# A nanobody against a CENP-V/GFA domain

The target is a CENP-V/GFA domain-containing protein from Pseudomonadota, possibly a single domain of it, and the binder is a nanobody of 115 residues.

Target sequence: MSTSYSGGCACGAVRYNVSGEPVAMVDCQCRQCQRESGTGHQSHMVFMAAEVEIHGSTSAWEMTGDGGTLKRPAFCPTCGSPVFMTFPATPDIFILRPASLDQPEHYKPTLVTWTEAAQAWDHVDPTAASFPRMPPAG

Starting nanobody: QVQLVESGGGLVQAGGSLRLSCAASGFSISRKLMYWYRQAPGKEREWVAAILSSESSTEYADSVKGRFTISRDNAKNTVYLQMNSLKPEDTAVYYCYVNLRRAYWGQGTQVTVSA

Predicted structure:
């Protein structure tokens, strides 16, 4: 009935448990996501209405997405690992960084966004639906 | 049954202080993401502060940073918002929020800051 996802940072100082069902799994190749992740895209395991428990302390910073949305990526201040992202204006949304999962094989992206900004060396899943920018609002 | 009940609002002169409480029941606030929001008349509800896991994992809107402090007391199952150096633009109804696989909001507490 309830699915739970555990994970944390590389050094173990931050641990989490997230109960809920992901509503989307998206790789974004925009320049902002490239800089935030340190590689060619950032991965988003998206939850609405999740129950989140966090052990340890995280740091976060604030950035503005293309639509003007404030986003707060969180990372371990000891080892720098990105772990999740939150949205001040829409607290229902919680995004896990799939590389921080104890079982990262649960991440199966079906959508790639901002492919027009993609670096030639970044090879994402060719079977995922892809969009040059954000897909049309639904 | 999950409930959030805010208290501690009132009328205060500019420059003054208030401490808001959000008493939670039906769940433990320990390690939960807990938030304060506010809504002024005629405006959209806006985020004020968040506490993620401990007091070292706190976040604030720019408009209140340095003046407001969010904290929690797990033994009392209560989240606090200490508001210092209050300004008339802080006048609003203040709400506590948590997501426990569904959104829960308190009924709010009125803060009015007079010039």
């Amino acid at each position: 009935m309830s699915t739970s996802y555990s994970g944390g940072c590389a050094c173990g100082a931050v641990r989490y448990n997230v109960s809920g069902e992901p509503v989307a799994m998206v790789d974004c190749q925009c320049r902002q996501c490239q800089r935030e992740s340190g590689t060619g895209h950032q991965s988003h395991m998206v939850f609405m209405a999740a129950e989140v428990e966090i052990h340890g302390s995280t740091s976060a910073w604030e950035m503005t997405g293309d639509g003007g949305t404030l986003k707060r990526p969180a990372f371990c201040p000891t080892c720098g690992s990105p772990v999740f992202m939150t949205f001040p204006a829409t607290p229902d949304i919680f995004i896990l960084r799939p590389a921080s999962l104890d079982q990262p094989e649960h991440y199966k992206p079906t959508l790639v966004t901002w492919t027009e900004a993609a670096q030639a060396w970044d090879h994402v899943d060719p079977t995922a639906a892809s969009f040059p920018r954000m897909p049309p609002a639904g | 049954q999950v409930q959030l009940v805010e208290s501690g609002g009132g009328l205060v002169q500019a420059g003054g202080s208030l401490r808001l409480s959000c008493a939670a029941s039906g769940f433990s606030i320990s390690r939960k993401l807990m938030y304060w929001y506010r809504q002024a008349p005629g405006k959209e509800r806006e985020w004020v502060a968040a506490i993620l896991s401990s007091e070292s994992s706190t976040e604030y809107a720019d408009s209140v940073k340095g003046r407001f402090t969010i904290s929690r007391d797990n033994a009392k199952n209560t989240v606090y918002l200490q508001m210092n150096s209050l300004k008339p633009e802080d006048t609003a109804v203040y709400y506590c929020y948590v997501n426990l696989r569904r959104a829960y909001w308190g009924q709010g507490t009125q803060v009015t800051v007079s010039a």

In the starting design, CDR1 lies along the target strand from E51 to H55. Binder R31 makes a backbone hydrogen bond with target I54, binder K32 forms salt bridges with target E51 and E53, and binder L33 rests on target V52, I54 and F94. CDR2 follows the adjoining target loop at G56 and T58, while CDR3 meets target S19, A49, E51 and P91. The framework contributes too, with Y37 and W47 against target P88.

All structures here are modelled, and computation rather than experiment decides whether a substitution helps, harms or leaves binding alone. Each mutant is made from, and compared with, the incumbent, the best design up to that point. Numbering is sequential along each chain, not by an antibody scheme, and residues belong to the binder unless marked as the target's.

## S57->G + N99->P + L100->F

This mutant is far inferior to the starting design by the score, and no reliable binding arrangement emerges. In the incumbent, S57 in CDR2 hydrogen-bonds to the backbone of target T58, while N99 and L100 in CDR3 lie against target A49 and E51. Proline restricts the backbone and phenylalanine adds bulk, so CDR3 may no longer fit, though the glycine could share the blame.

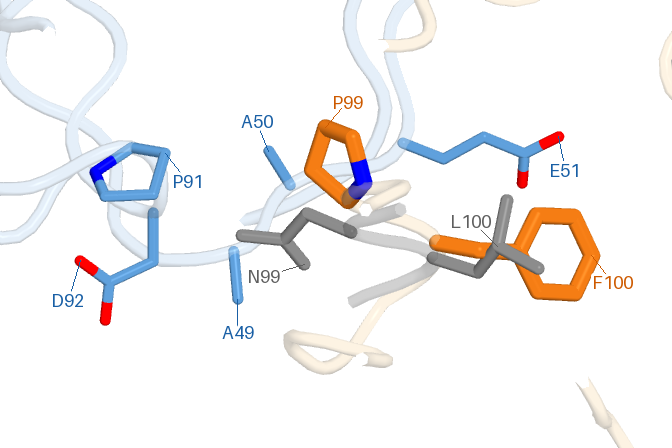
N99->P and L100->F near target A49, E51 and P91, with old side chains gray, new ones orange and target residues blue. In every panel, a dashed line is a polar contact in that particular model; only those that persist from model to model count as bonds in the text.

## K32->D + L33->V

By the score, this CDR1 pair is far inferior, and the model cannot place the mutant with confidence. Aspartate puts a negative charge where lysine paired with target E51 and E53. Valine shortens the side chain that reached target V52, I54 and F94. Charge repulsion and poorer hydrophobic packing are both plausible causes.

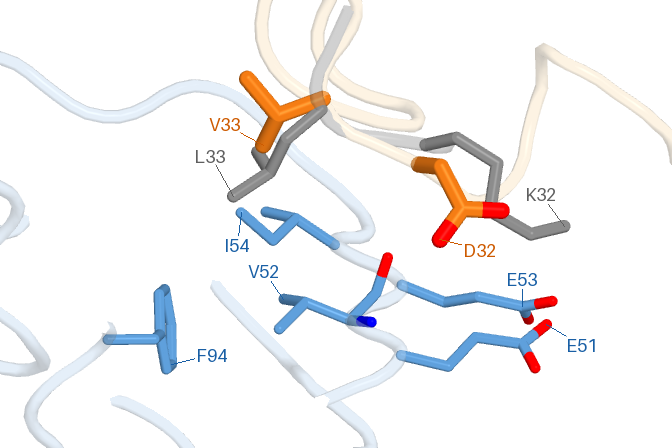
K32->D and L33->V laid onto the incumbent's pose, beside target E51, V52, E53, I54 and F94.

## K32->G + S57->R + R102->N

The result is a far inferior mutant with no dependable pose. Glycine removes the charge behind K32's salt bridges, and arginine brings a long side chain to the spot where serine bonded to target T58. R102 in CDR3 only grazed target A49, so the other two substitutions are the likelier suspects.

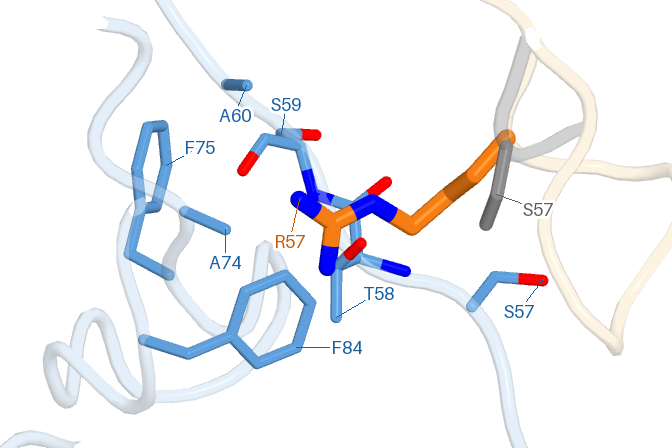
S57->R superimposed on the incumbent's pose, near target S57, T58, A60 and F84.

## L100->V + R101->F

These CDR3 substitutions prove far inferior by the score and leave the complex uncertain. L100 lay against target E51, while R101 hydrogen-bonded to target S2 and leaned on target S19. Valine has less reach than leucine, and a phenyl ring may be a poor match for these polar surroundings.

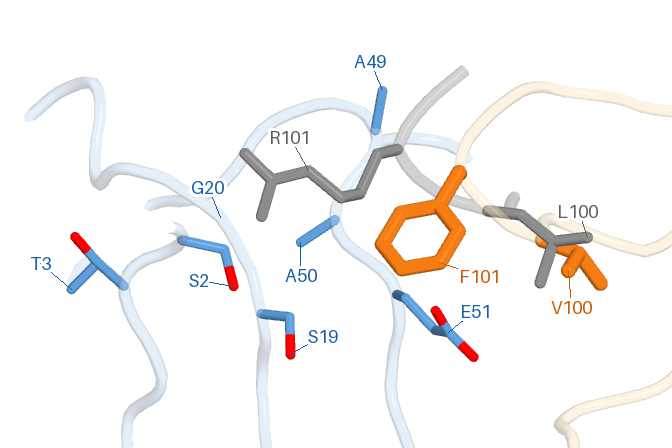
L100->V and R101->F beside target S2, S19, A49 and E51.

## R31->S + N99->A

This mutant is far superior by the score and becomes the incumbent. In CDR1, serine gives up arginine's contacts with target E53 and H55 but keeps the backbone bond to target I54. Alanine still sits against target A49.

Although L33 loses touch with target I54, new hydrogen bonds appear: S54 and R101 pair backbone to backbone with target I54 and A49, respectively, and E55 bonds to the backbone of target G56. The smaller side chains may let the main chains settle together, but neither substitution can be credited alone.

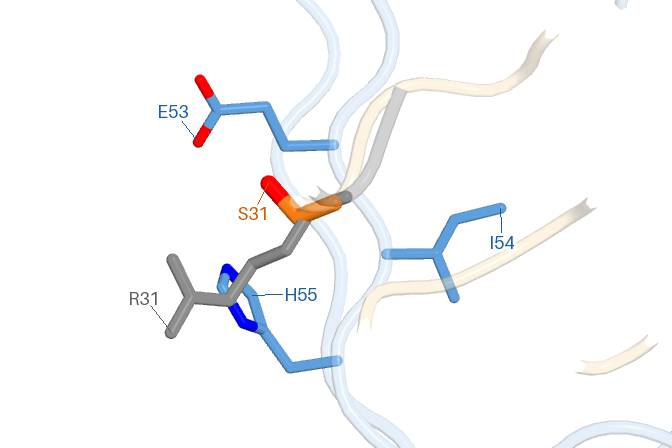
R31->S beside target E53, I54 and H55.

## S57->T + R102->G

The score marks this pair as far inferior. Threonine only brushes target S57 and T58, losing serine's hydrogen bond, and E55 loses its bond to target G56. Glycine preserves arginine's backbone bond with target A49, and L33 regains target I54. The visible damage is in CDR2, which may not accommodate threonine's extra methyl group in its present shape.

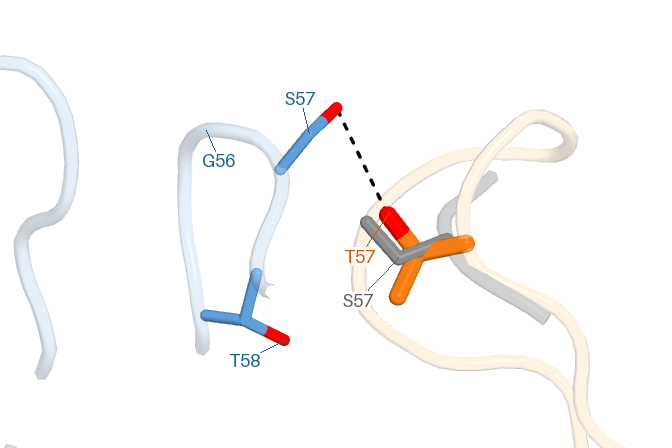
S57->T next to target G56, S57 and T58.

## S31->D + A103->R

Here too the mutant is far inferior by the score. In CDR3, arginine replaces a slight touch on target A49 with fuller contact and a salt bridge to target D92. Aspartate keeps the backbone bond to target I54 and now presses on target E53 and H55. A carboxylate beside that glutamate may cost more than the salt bridge returns.

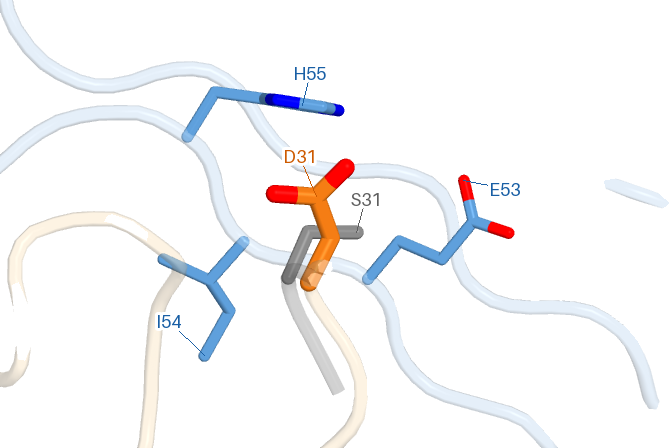
S31->D alongside target E53, I54 and H55.

## Y35->M + S57->Y

This combination is far inferior to the incumbent and yields no trustworthy complex. Y35 in CDR1 lay on target P91, and methionine lacks the flat aromatic face that suits a proline ring. Tyrosine at 57 is also much larger than the serine that bonded to target T58. Either could disturb the fit.

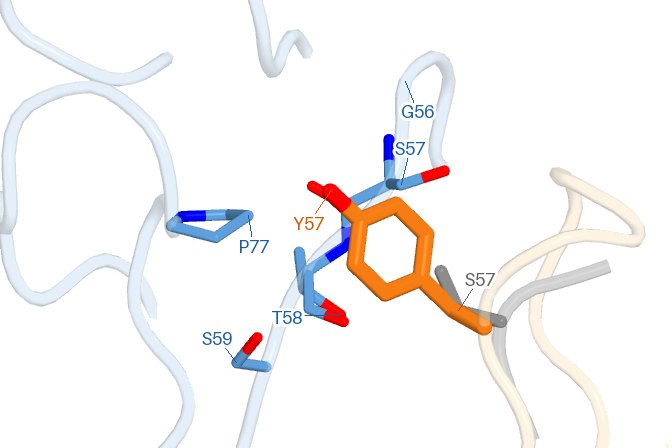
S57->Y placed on the incumbent's pose, near target G56, S57, T58 and P77.

## S31->D + S53->A

By the score the mutant is far inferior, and its placement is unresolved. Aspartate again brings negative charge toward target E53. In CDR2, S53 touched target I54 and hydrogen-bonded to the backbone of target G56, a bond that alanine's side chain cannot make. Two poor results with D31 cast suspicion on it without isolating it.

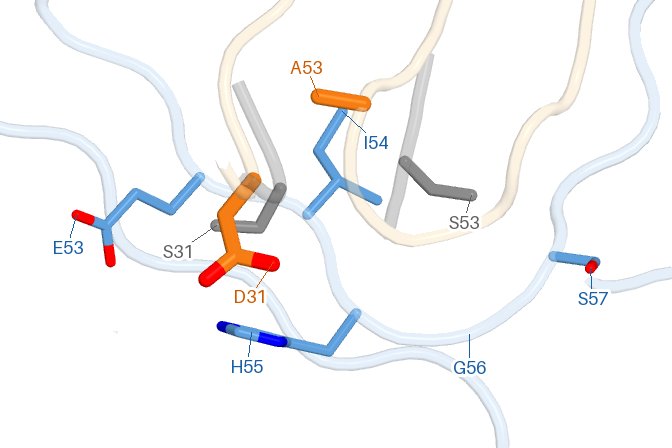
S31->D and S53->A along the target segment from E53 to S57.

## S53->G + E55->G + S57->T + R102->G

This mutant is superior by the score, and all four substitutions carry forward. G53 scarcely reaches target I54, and both it and G55 give up their predecessors' bonds to target G56. Instead, the G55 backbone bonds to target S57, S54 gains bonds to target I54 and H55, and L33 returns to target I54. G102 retains the backbone bond with target A49.

T57 now makes the bond to target T58 that it lost earlier. Since S57->T + R102->G was far inferior alone, the two CDR2 glycines together make the difference, probably by freeing the loop to follow the target.

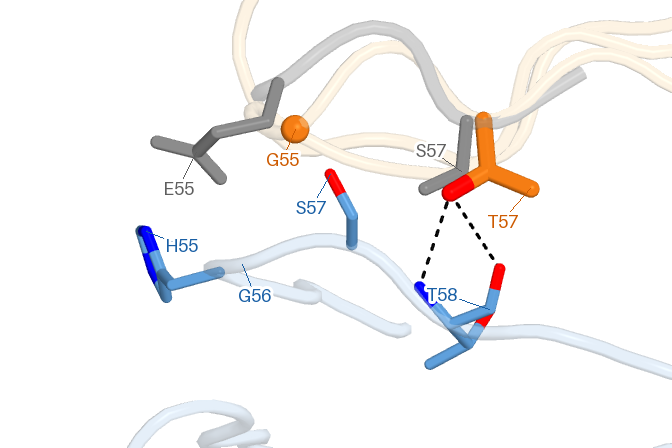
E55->G and S57->T beside target H55, G56, S57 and T58.

## G53->P + G55->R

Replacing both glycines is far inferior by the score, with no convincing pose. G53 lay just within reach of target I54, and the G55 backbone bonded to target S57. Rigid proline and bulky arginine probably deny the loop the shape it had adopted.

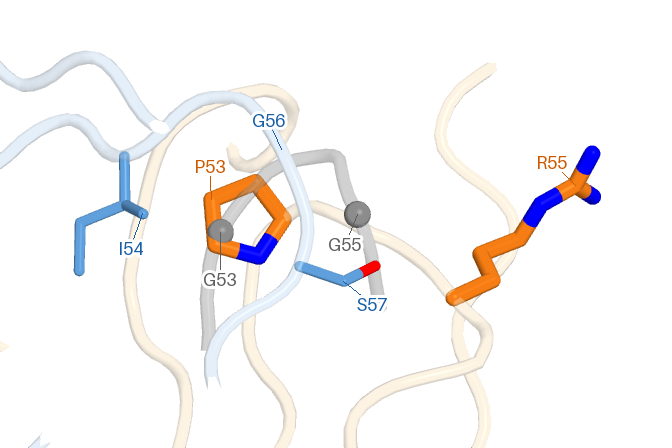
G53->P and G55->R overlaid on the incumbent's pose, near target I54, G56 and S57.

## L52->I + S56->G + A103->S

The score finds this mutant superior, and it takes over as the incumbent. In CDR2, leucine had no steady contact, whereas isoleucine lightly touches target I54, T58 and F84. Position 56 makes no lasting contact before or after, and S103 grazes target D92 as well as A49.

S54 trades side-chain bonds with target I54 and H55 for one to target G56, with which G55 now pairs backbone to backbone. The substituted residues touch so little that the gain may be indirect, through the shape of CDR2.

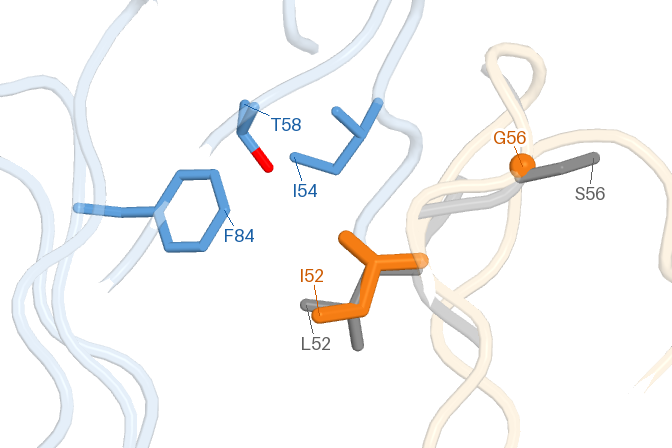
L52->I near target I54, T58 and F84.

## K32->N + S54->L + G55->V + A99->V

This mutant is far inferior by the score and cannot be placed reliably. Asparagine lacks the charge that paired K32 with target E51 and E53, and leucine lacks the hydroxyl that linked S54 to target G56. Branched valines occupy position 55, which paired with the target backbone, and position 99, against target A49. No single cause can be picked out.

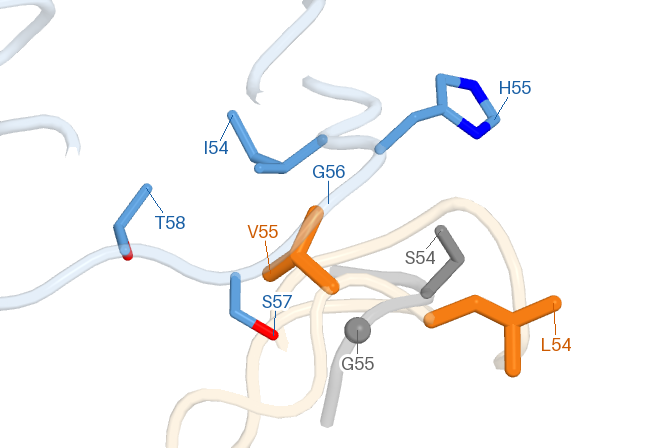
S54->L and G55->V laid onto the incumbent's pose, along target I54 to T58.

## S31->V + S54->H + R101->N

The mutant is about level with the incumbent by the score and is not retained. V31 adds target H55 to serine's contact with target E53, while H54 loses the bond to target G56. N101 exchanges contact with target S19 for a bond to the backbone of target E51. All three keep their backbone pairing, with target I54 or A49, which may explain the tolerance.

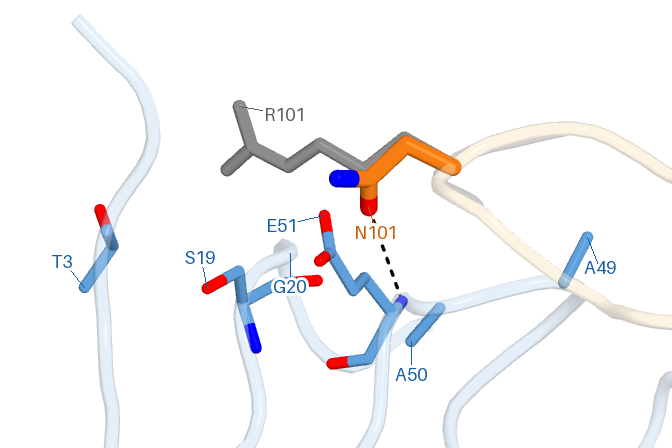
R101->N near target S19, A49, A50 and E51.

## S31->W + I52->M + G55->R + L100->M

This set is inferior by the score. W31 keeps its backbone bond and covers target E53 and H55, M52 sits more fully on target I54 and F84, and M100 stays against target E51. However, R55 loses glycine's bonds to target G56 and S57, and L33 slips off target I54. The added packing, and a new bond from T57 to target S57, apparently fail to compensate.

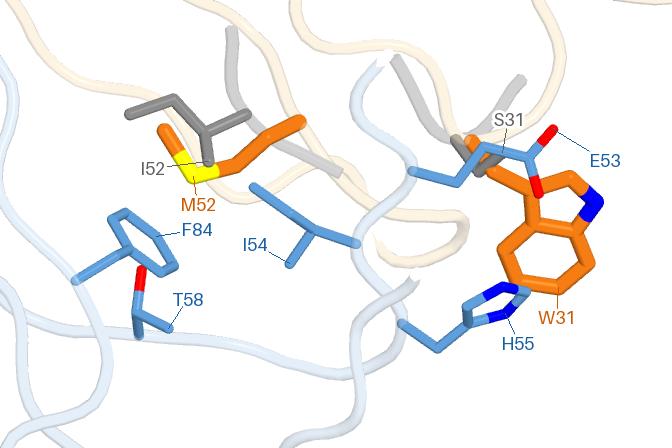
S31->W and I52->M beside target E53, I54, H55 and F84.

## S28->T + G55->D + A99->N

By the score, this mutant is far inferior. Position 28 in CDR1 has no steady contact either way. D55 hydrogen-bonds to target S57 but loses the backbone pairing with target G56, and S54 shifts its bond from target G56 to H55. N99 leaves target A49 to bond with target D92, while R101 loses its backbone bond to target A49. The new side-chain bonds seem a poor exchange for main-chain pairing.

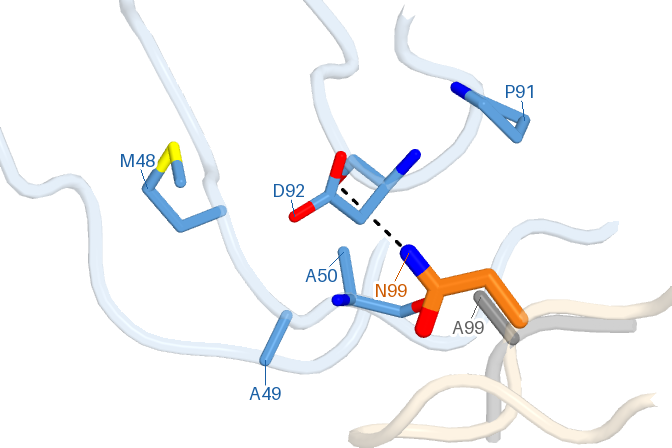
A99->N near target A49, P91 and D92.

## What this target asks of a binder

The best design carries R31->S + L52->I + S53->G + E55->G + S56->G + S57->T + N99->A + R102->G + A103->S. It is far superior to the start by the score, and its interface is predicted with confidence.

Final nanobody: QVQLVESGGGLVQAGGSLRLSCAASGFSISSKLMYWYRQAPGKEREWVAAIIGSGGTTEYADSVKGRFTISRDNAKNTVYLQMNSLKPEDTAVYYCYVALRGSYWGQGTQVTVSA

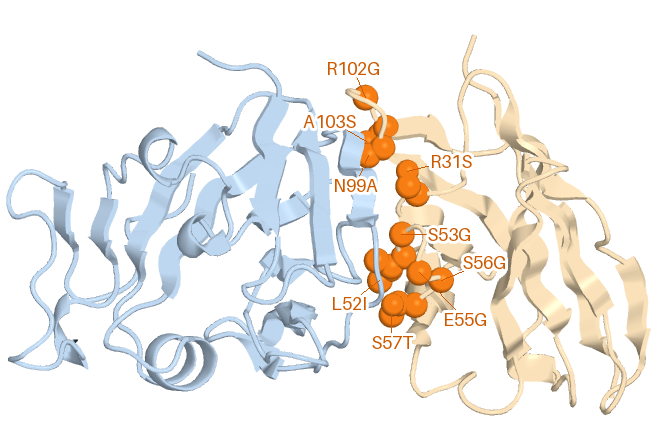
The whole final complex, with the target pale blue, the binder pale orange and side chains that differ from the start as orange spheres.

Above all, the predictions favor backbone pairing: binder 31 and 54 with target I54, 55 with target G56, and 101 and 102 with target A49. Small residues appear to serve this best, notably serine at 31, alanine at 99 and a glycine-rich CDR2, in which T57 can bond to target T58. Valine at 31, histidine at 54 and asparagine at 101 are tolerated together.

The favored designs also keep a positive K32 between target E51 and E53, a hydrophobic L33 on target V52, I54 and F94, and L100 against target E51. Aromatic Y35, Y37, W47, Y97 and W105 cover target P88 and P91, and E59 forms a salt bridge with target R72, though of these only Y35 was varied.

The predictions disfavor losing the charge at 32, acid at 31, proline at 53 or 99, large residues at 57, and replacing G55 or A99. Each of these was tested only alongside other substitutions, so the individual warnings are inferences. Extra side-chain contacts are not expected to strengthen binding when they cost the backbone its fit.